# Mapping a nanobody interface on a putative viral tail protein

The surface in question is a mixed one. Strands contribute Arg69, Ile81, Tyr83 and the run from Tyr128 to Ile131; helices add Ile60, Ser121, Val124 and Ser125; loops supply Ser71, Lys72, Tyr74, Ser90, Phe91 and Leu127. Greasy and aromatic side chains therefore sit beside small polar ones and two positive charges, Arg69 and Lys72. The target is a putative tail protein from a viral metagenome, and the sequence shown may be a single domain of it.

Target sequence: MNFSKYINLLYKNLGRDFNGVDCFGLLYLIFREERNIVLPDYTELKYSKEWYKHQENHIINNINDSWIRVSKPYKTYDAIIFYNFGRVSSFIANHIGMYIGDNKFIHIMENTTSRVNNLDSYWVSKLYGTIRYKEVS

The binder is a nanobody, a single antibody domain that usually binds through three loops, CDR1, CDR2 and CDR3. Residues are numbered sequentially along each chain as shown, not by an antibody scheme.

Starting nanobody sequence: QVQLVESGGGLVQPGRSLRLSCAASGYTFSDDLLAWYRQAPGKQRELVASIGPLGLTDYADSVKGRFTISRDNGKNTVYLQMNSLKPEDTAVYYCNVPLFGYWGQGTQVTVSS

Predicted structure:
Amino acid sequence: MNFSKYINLLYKNLGRDFNGVDCFGLLYLIFREERNIVLPDYTELKYSKEWYKHQENHIINNINDSWIRVSKPYKTYDAIIFYNFGRVSSFIANHIGMYIGDNKFIHIMENTTSRVNNLDSYWVSKLYGTIRYKEVS
Amino acid sequence: QVQLVESGGGLVQPGRSLRLSCAASGYTFSDDLLAWYRQAPGKQRELVASIGPLGLTDYADSVKGRFTISRDNGKNTVYLQMNSLKPEDTAVYYCNVPLFGYWGQGTQVTVSS
């Protein structure tokens, strides 16, 4: 599986295509392009500068209907959720990326481009949890 | 279905210790964040401690140095060791899996002379 076309995409708040993505938008784009799956859209999580104070359960509630929680070993397309990215005083799931194999994940931060990082001790220390999209069985 | 069951609460004198346990069924602790919360009468529920999959811990300022969270994934259990207990620690204590909003029933801790 080659994810090179998803690297170096521009950050765009509420972006859902190759012209720009936000952190969830990157997963949305990859699922649509590689899996033919249109994920439920969580755009309202990005409408307020203080969204993280009001949204910790909203992400989980919307995801739980379509996703299962998983532990290692991870699979390609698993969503990796991180907490307290930035300086917040409470547990807020405020960043999301996608596992792409070989202990690596792809993600994008505000004011940057999409990139791949190793799921090393730094990133694991911020791990909120990992979820997998339900397939029709 | 997922069930979290806390135990180890009780009535103790100030300065004493208690160890809380939370056992899970229908859910396996592994690569997830786990937390303890508490709620005193008439107050909002507050975060007490958290522990990540690599054992990295964080604590509310009011309990730092006195409380220790730990996890034993092999026993599917998370613990809260509470030392030097004070009357203001009196609350119902809940274990929690934040990602999925799972909560236990709670265990009462009362610190009173």
């Amino acid at each position: 599986m080659n994810f090179s076309k998803y690297i170096n995409l521009l950050y765009k708040n509420l972006g859902r295509d190759f012209n720009g993505v936000d952190c969830f938008g990157l997963l949305y784009l990859i699922f649509r392009e590689e899996r033919n799956i249109v994920l439920p859209d969580y755009t309202e999580l990005k409408y307020s500068k203080e969204w993280y104070k009001h949204q910790e359960n909203h992400i989980i509630n919307n995801i739980n209907d379509s996703w299962i929680r998983v532990s290692k070993p991870y699979k390609t397309y698993d969503a990796i959720i991180f907490y307290n990215f930035g300086r917040v005083s409470s547990f807020i799931a405020n960043h999301i990326g996608m596992y792409i194999g070989d202990n690596k994940f792809i993600h994008i931060m505000e004011n940057t481009t999409s990139r791949v990082n190793n799921l090393d001790s730094y990133w694991v220390s911020k791990l909120y949890g990992t979820i997998r999209y339900k397939e029709v069985s | 279905q997922v069930q979290l069951v806390e135990s180890g609460g009780g009535l103790v004198q100030p300065g004493r210790s208690l160890r809380l346990s939370c056992a899970a069924s229908g859910y396996t602790f592994s690569d997830d964040l786990l937390a303890w919360y508490r709620q005193a009468p008439g107050k909002q529920r507050e975060l007490v401690a958290s522990i990540g999959p690599l054992g990295l811990t964080d604590y509310a300022d009011s309990v730092k140095g006195r409380f220790t969270i730990s996890r034993d994934n092999g026993k599917n259990t998370v613990y809260l060791q509470m030392n030097s207990l004070k009357p203001e620690d009196t609350a119902v204590y809940y274990c929690n899996v934040p990602l999925f909003g799972y909560w236990g029933q709670g265990t009462q801790v009362t610190v009173s002379s």

Structures and changes in binding alike are computed here; nothing has been measured. Each mutant is compared with the parent sequence, the best design so far, and replaces it only if it ranks better. The model gives no trustworthy placement of the starting nanobody on the target, so its contacts cannot be described.

## The three binding loops

The first mutant, D31I/D32Y, alters two neighboring acids in CDR1, exchanging one for a greasy side chain and the other for an aromatic one. What the aspartates touch is unknown. The mutant ranks worse, and the starting nanobody remains the parent sequence. The mutant has no reliable placement either, so contacts offer no explanation. The changes do remove two negative charges from a loop that might face a positively charged surface.

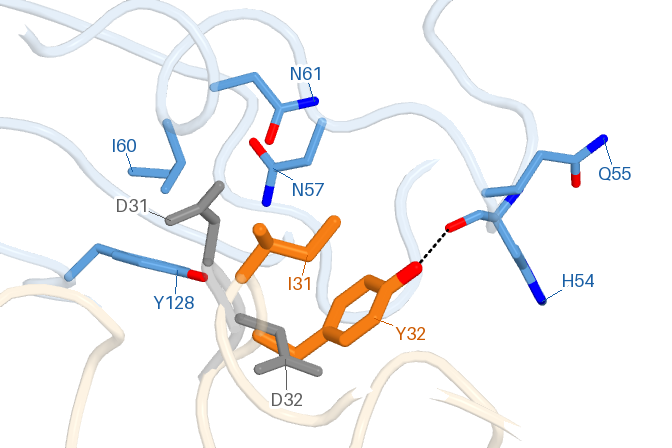
Close-up of D31I/D32Y with the old binder laid onto the new pose, old side chains in gray, new ones in orange, and target residues including His54, Gln55, Ile60 and Tyr128 in blue. Throughout, dashed lines are the polar contacts of just the one model drawn; some don't hold up in repeat predictions, and the text doesn't count them.

P53F/G101R/Y102F spans two loops: Pro53 lies in CDR2, while Gly101 and Tyr102 lie in CDR3. Again, the old contacts are unknown. Predicted affinity decreases, and the parent sequence stays as it is. With no dependable pose before or after, the result cannot be assigned to any of the three changes.

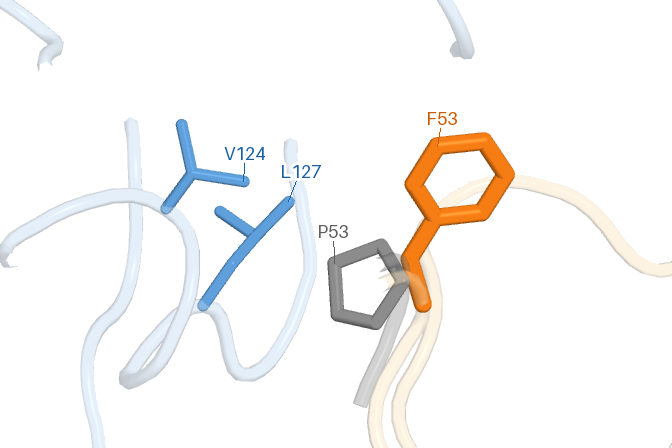
Close-up of P53F, with target residues Val124 and Leu127 drawn.

Y27T replaces a large aromatic residue at the start of CDR1 with a small polar one. The contacts of Tyr27 are, like the rest, unresolved. This mutant ranks far better and becomes the parent sequence. It also has a confident pose, in which Thr27 hydrogen-bonds to the target's Arg69. A small hydroxyl-bearing side chain plausibly suits this polar, charged spot better than a bulky ring.

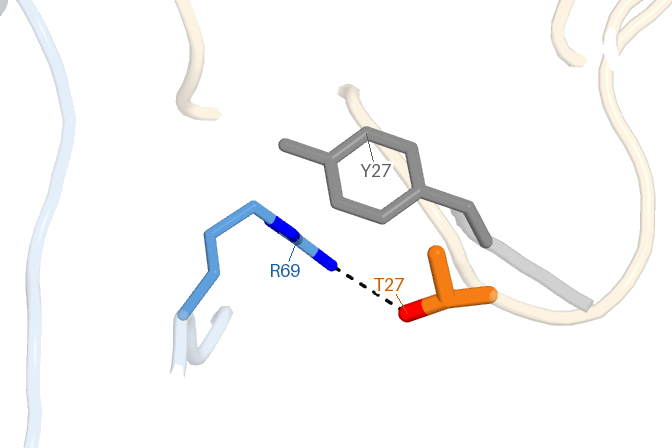
Close-up of Y27T with the old binder laid onto the new pose, and target residue Arg69 drawn.

## CDR3 and the Lys72 edge

With a pose in hand, contacts can be followed. F100L shortens a CDR3 side chain that rests against the target's Ile63, Trp67, Ile68, Arg69 and Ile131. Predicted affinity is essentially unchanged, and the parent sequence keeps Phe100. Leu100 retains only the contact with Arg69, and the binder's Asp32 no longer lies against that arginine. The phenylalanine's wider contacts thus seem to add little to the prediction, though the model does not show why.

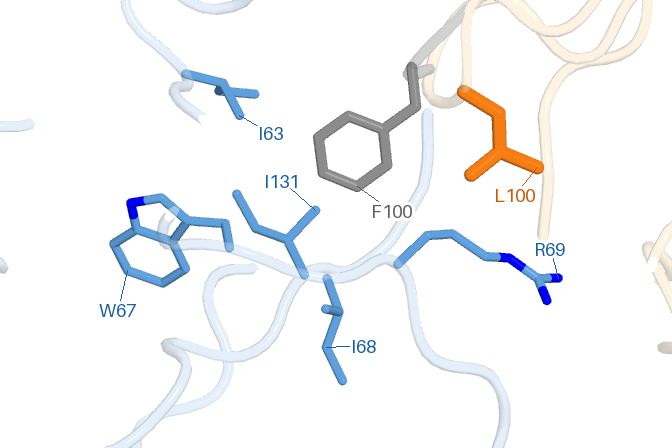
Close-up of F100L, with target residues Ile63, Trp67, Ile68, Arg69 and Ile131 drawn.

D31V/L54T changes CDR1 and CDR2 together. Asp31 hydrogen-bonds to the backbone of Lys72 and to Tyr74, and also lies against Lys72. Leu54 nestles against Ser121, Val124 and Ser125. The mutant is expected to reduce affinity greatly, so the parent sequence is retained. The confident pose disappears. Valine cannot make the aspartate's side-chain hydrogen bonds, and threonine is smaller and more polar than leucine; either loss could contribute, and this mutant does not separate them.

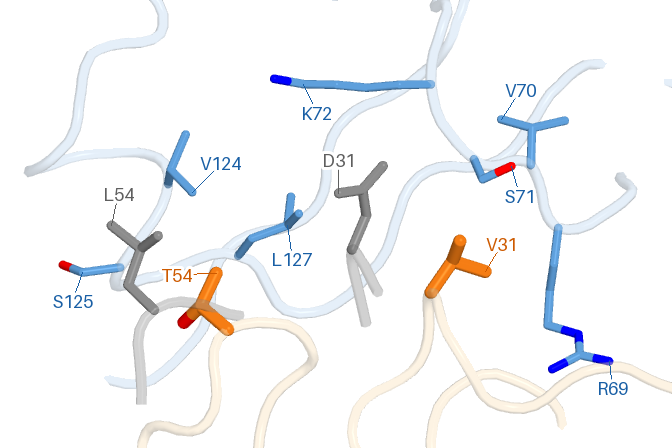
Close-up of D31V/L54T, with target residues including Lys72, Val124, Ser125 and Leu127 drawn.

D31W/P53V/F100L returns to the Lys72 edge. In the parent sequence, Asp31 has the polar contacts just described, Pro53 touches Leu127, and Phe100 makes its broad contact with the strands. The mutant ranks better and becomes the parent sequence. Trp31 now covers Lys72, Val124 and Leu127, Val53 reaches both Val124 and Leu127, and Leu100 keeps Arg69. Nearby, Leu99 gains Ile81, while Asp32 loses its packing against Arg69. The likely benefit is greasy contact with Val124 and Leu127. Since F100L alone makes almost no difference, the gain probably involves Trp31, Val53 or both, but they are not tested apart.

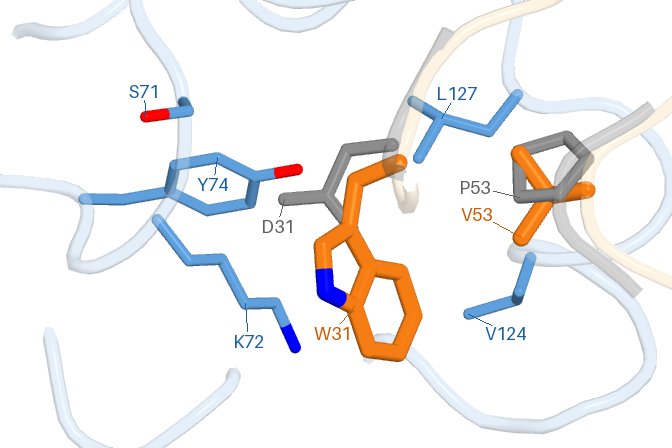
Close-up of D31W/P53V, with target residues Ser71, Lys72, Tyr74, Val124 and Leu127 drawn.

## CDR2 over the helix

L56I swaps one greasy side chain for another of the same size. Leu56, in CDR2, has no steady contact with the target. Predicted affinity holds level, and the parent sequence keeps leucine. Ile56 does no more than graze Ser125, in keeping with a position at the margin of the interface.

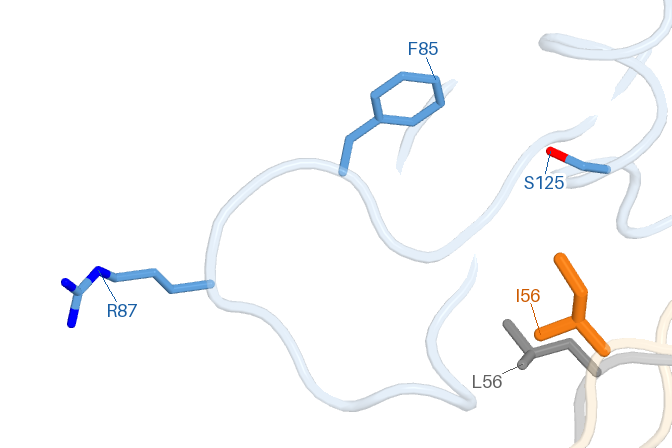
Close-up of L56I, with target residues Phe85, Arg87 and Ser125 drawn.

L54K/L56F/L99F combines two CDR2 changes with one in CDR3. Leu54 still sits against Ser121, Val124 and Ser125; Leu56 touches nothing steadily; Leu99 is more deeply involved, meeting Arg69, Ile81, Tyr128, Gly129 and Ile131. The mutant ranks far worse, leaving the parent sequence in place. No reliable pose survives. A charged lysine in place of greasy Leu54 and a bulkier ring in place of Leu99 are both plausible causes, but the combination hides their separate effects.

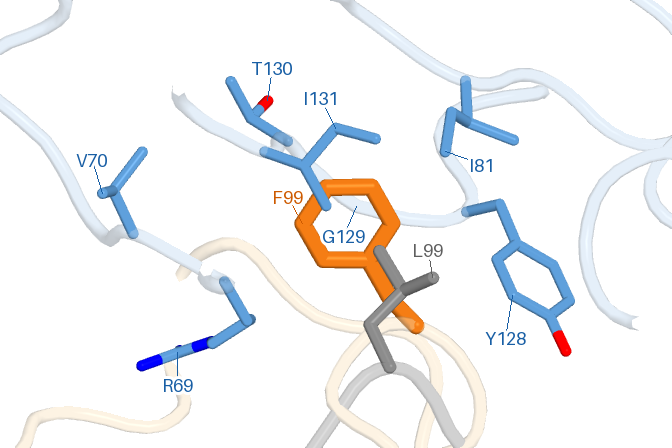
Close-up of L99F with the variant laid onto the earlier design's pose, and target residues including Arg69, Ile81, Tyr128 and Ile131 drawn.

T27K/G52F/D58W touches CDR1 once and CDR2 twice. Thr27 holds its hydrogen bond to Arg69, Gly52 comes only lightly against Tyr83, and Asp58 lies against Phe91. Predicted affinity is much lower, and the parent sequence stands. The binding pose is again lost. Lysine would bring a second positive charge close to Arg69, while the other two changes add large rings; which matters most cannot be told.

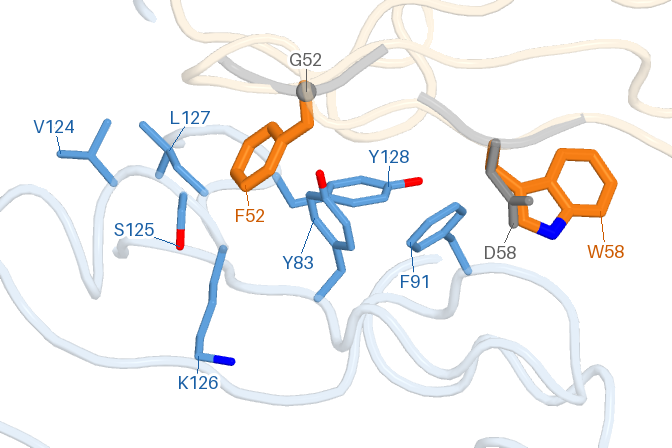
Close-up of G52F/D58W with the variant laid onto the earlier design's pose, and target residues including Tyr83, Phe91, Val124 and Leu127 drawn.

L54F tests a single position. Leu54 fills its place beside Ser121, Val124 and Ser125, and phenylalanine would keep the greasy character while adding bulk. The mutant is expected to reduce affinity severely, and Leu54 stays in the parent sequence. Here too the model loses its confident placement. With nothing else altered, the drop belongs to this change, and the larger ring may simply not fit.

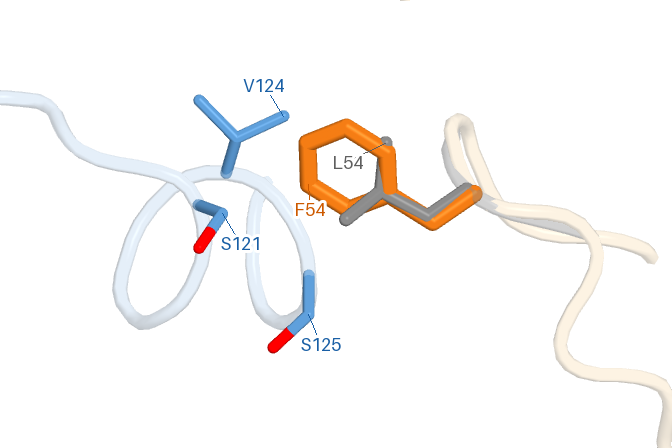
Close-up of L54F with the variant laid onto the earlier design's pose, and target residues Ser121, Val124 and Ser125 drawn.

## The Arg69 contact and its neighbors

D32G removes a CDR1 side chain entirely. Asp32 forms a salt bridge with the target's Arg69. Predicted affinity decreases sharply, so the parent sequence retains the aspartate. The mutant has no dependable pose. As the only change, it points to Asp32 itself: glycine has no charge to pair with the arginine.

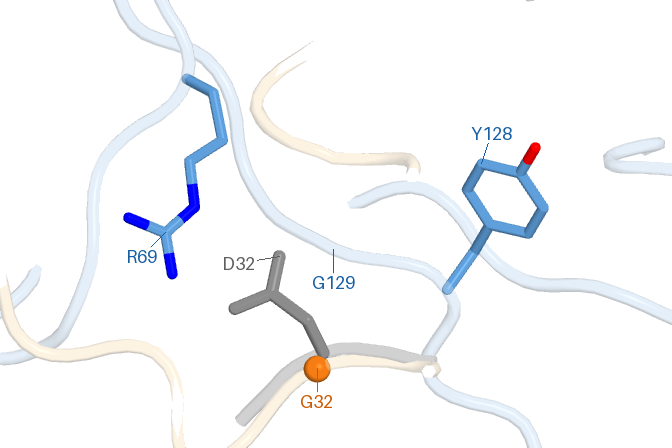
Close-up of D32G with the variant laid onto the earlier design's pose, and target residues Arg69, Tyr128 and Gly129 drawn.

T27L/D58K pairs a CDR1 change with one in CDR2. Thr27 hydrogen-bonds to Arg69, and Asp58 rests against Phe91. This mutant ranks far worse, and neither change is carried forward. The pose is no longer reliable. Leucine cannot replace threonine's side-chain hydrogen bond, and lysine reverses the charge at position 58, but the two effects remain entangled.

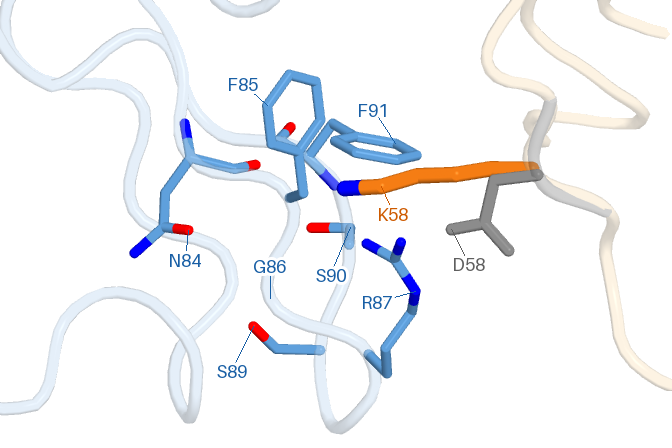
Close-up of D58K with the variant laid onto the earlier design's pose, and target residues including Arg87, Ser89, Ser90 and Phe91 drawn.

## The center, facing Tyr83 and Tyr128

L33P/G52K/L54R reaches the middle of the interface. Leu33, in CDR1, lies against Tyr83 and Tyr128 and shares a backbone-to-backbone hydrogen bond with Tyr128. Gly52 lightly meets Tyr83, and Leu54 keeps its place beside the helix. Predicted affinity falls steeply; the parent sequence is kept. No trustworthy contacts remain. Arginine puts charge and length where Leu54 was greasy and compact, a likely problem, though the other two changes may also contribute.

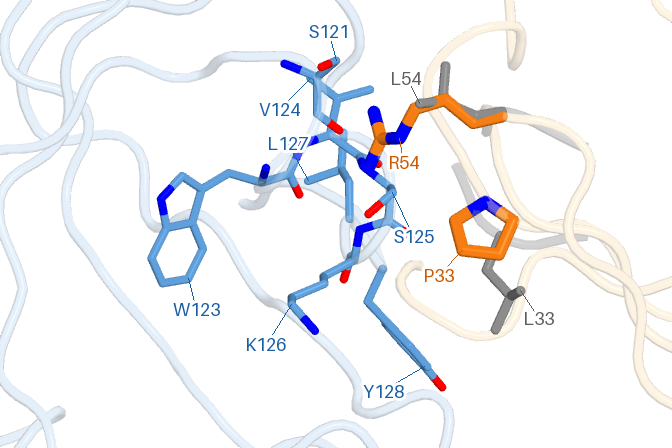
Close-up of L33P/L54R with the variant laid onto the earlier design's pose, and target residues including Ser121, Val124, Ser125 and Tyr128 drawn.

W31Y/L33F/G52P places different rings at two CDR1 positions and a proline in CDR2. Trp31 covers Lys72, Val124 and Leu127; Leu33 and Gly52 have the contacts given above. The mutant ranks far worse, and the parent sequence does not change. This time the pose holds. Tyr31 loses Val124, but Phe33 keeps its old contacts and adds Phe91, and Pro52 lies more firmly against Tyr83. The contacts do not account for so large a drop.

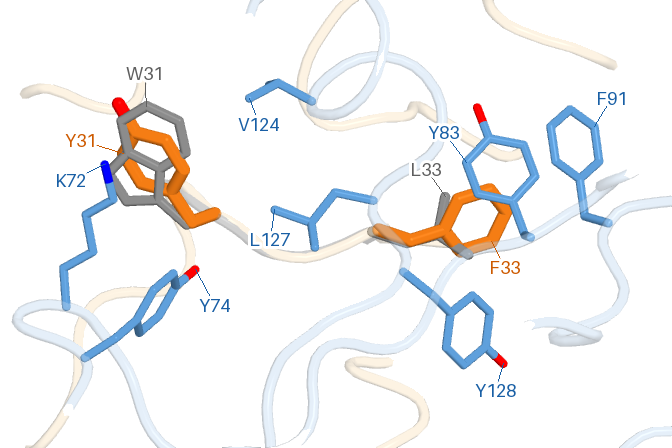
Close-up of L33F/W31Y, with target residues including Lys72, Tyr83, Phe91, Val124 and Tyr128 drawn.

W31D/L100P restores an acid in CDR1 and puts a proline in CDR3. Trp31 has its three contacts, and Leu100 touches Arg69. The mutant is expected to reduce affinity greatly, so both old residues stay in the parent sequence. Asp31 regains its hydrogen bonds to Tyr74 and the backbone of Lys72, but not the contacts with Val124 and Leu127. Pro100 still meets Arg69, as Asp32 now also does by packing, while Leu99 lets go of it. Losing the tryptophan's greasy surface is a reasonable explanation, with L100P as a possible second cause.

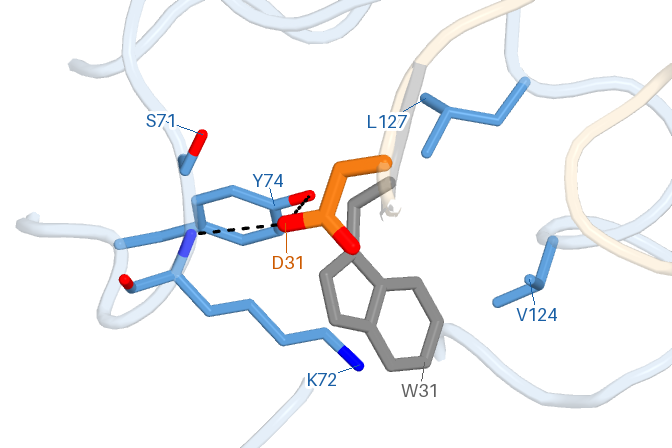
Close-up of W31D, with target residues Ser71, Lys72, Tyr74, Val124 and Leu127 drawn.

L33A/L56I trims the central CDR1 residue and revisits the margin of CDR2. Leu33 lies between Tyr83 and Tyr128, with its backbone bonded to Tyr128, and Leu56 has no steady partner. The mutant ranks better and becomes the parent sequence. Ala33 keeps all of those contacts and adds Phe91; Ile56 grazes Tyr83 and Ser125. Elsewhere in the binder, Ala35 now reaches Phe91 and Leu47 reaches Ser90. The smaller alanine may allow a closer fit. L56I alone has almost no effect in the same parent sequence, so L33A probably accounts for most of the gain, unless the two cooperate.

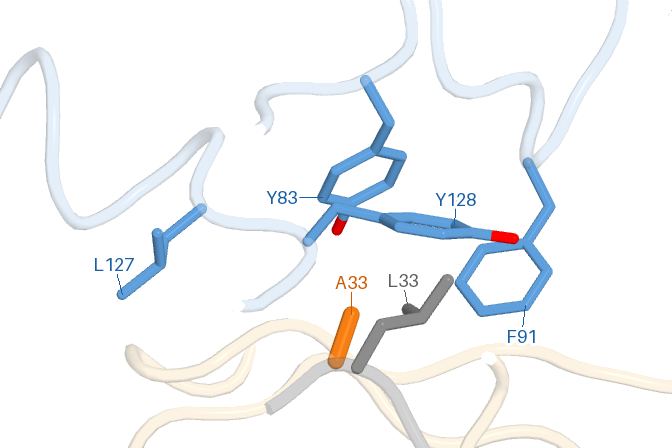
Close-up of L33A, with target residues Tyr83, Phe91, Leu127 and Tyr128 drawn.

## The complete interface

The L33A/L56I mutant is the best design overall. Relative to the starting nanobody it carries Y27T, D31W, L33A, P53V, L56I and F100L, and it ranks far better.

Final nanobody sequence: QVQLVESGGGLVQPGRSLRLSCAASGTTFSWDALAWYRQAPGKQRELVASIGVLGITDYADSVKGRFTISRDNGKNTVYLQMNSLKPEDTAVYYCNVPLLGYWGQGTQVTVSS

Its modelled interface is confident. Thr27, the backbone of Thr28 and Asp32 all engage Arg69. Ser50, Ala35, Leu47 and Pro98 gather around Phe91, and Asp58 hydrogen-bonds to Ser90. Leu99 spans the strands from Arg69 and Ile81 to Ile131.

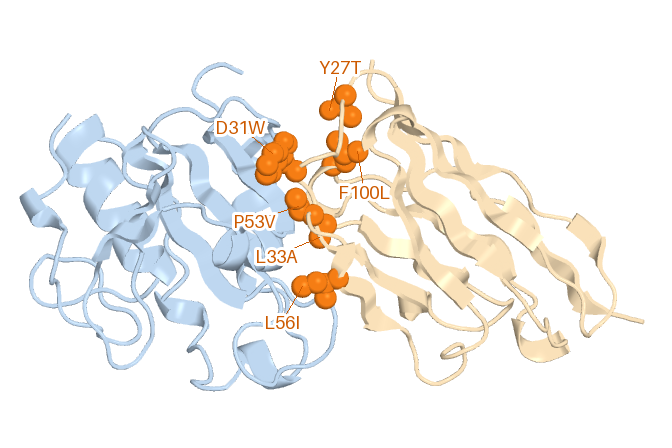
The whole final complex, with the target in pale blue, the binder in pale orange, and the side chains that differ from the start shown as orange spheres.

## What this surface asks of a binder

The predictions favor a negative charge opposite Arg69. Asp32 supplies it, and losing that residue alone is costly in the model. Beside it, position 27 appears to want a small polar side chain such as threonine; lysine and leucine both fare badly there, though only alongside other changes.

Against Ser121, Val124 and Ser125, the predictions favor leucine at position 54. Phenylalanine fails there on its own, and threonine, lysine and arginine fail in combinations, so extra bulk, polarity and charge are all best avoided.

Toward Lys72, Val124 and Leu127, broad greasy contact from Trp31 and Val53 looks favorable, although their shares are unresolved. At the center, a small residue at position 33 seems to suit Tyr83, Phe91 and Tyr128. Leu99 is worth keeping for its many contacts, though its replacement was never tested alone. Gly52 and Asp58 also look safer unchanged, with the same reservation. Position 100 accepts phenylalanine or leucine, and position 56 leucine or isoleucine, with little predicted difference, so neither is where affinity is likely to be won.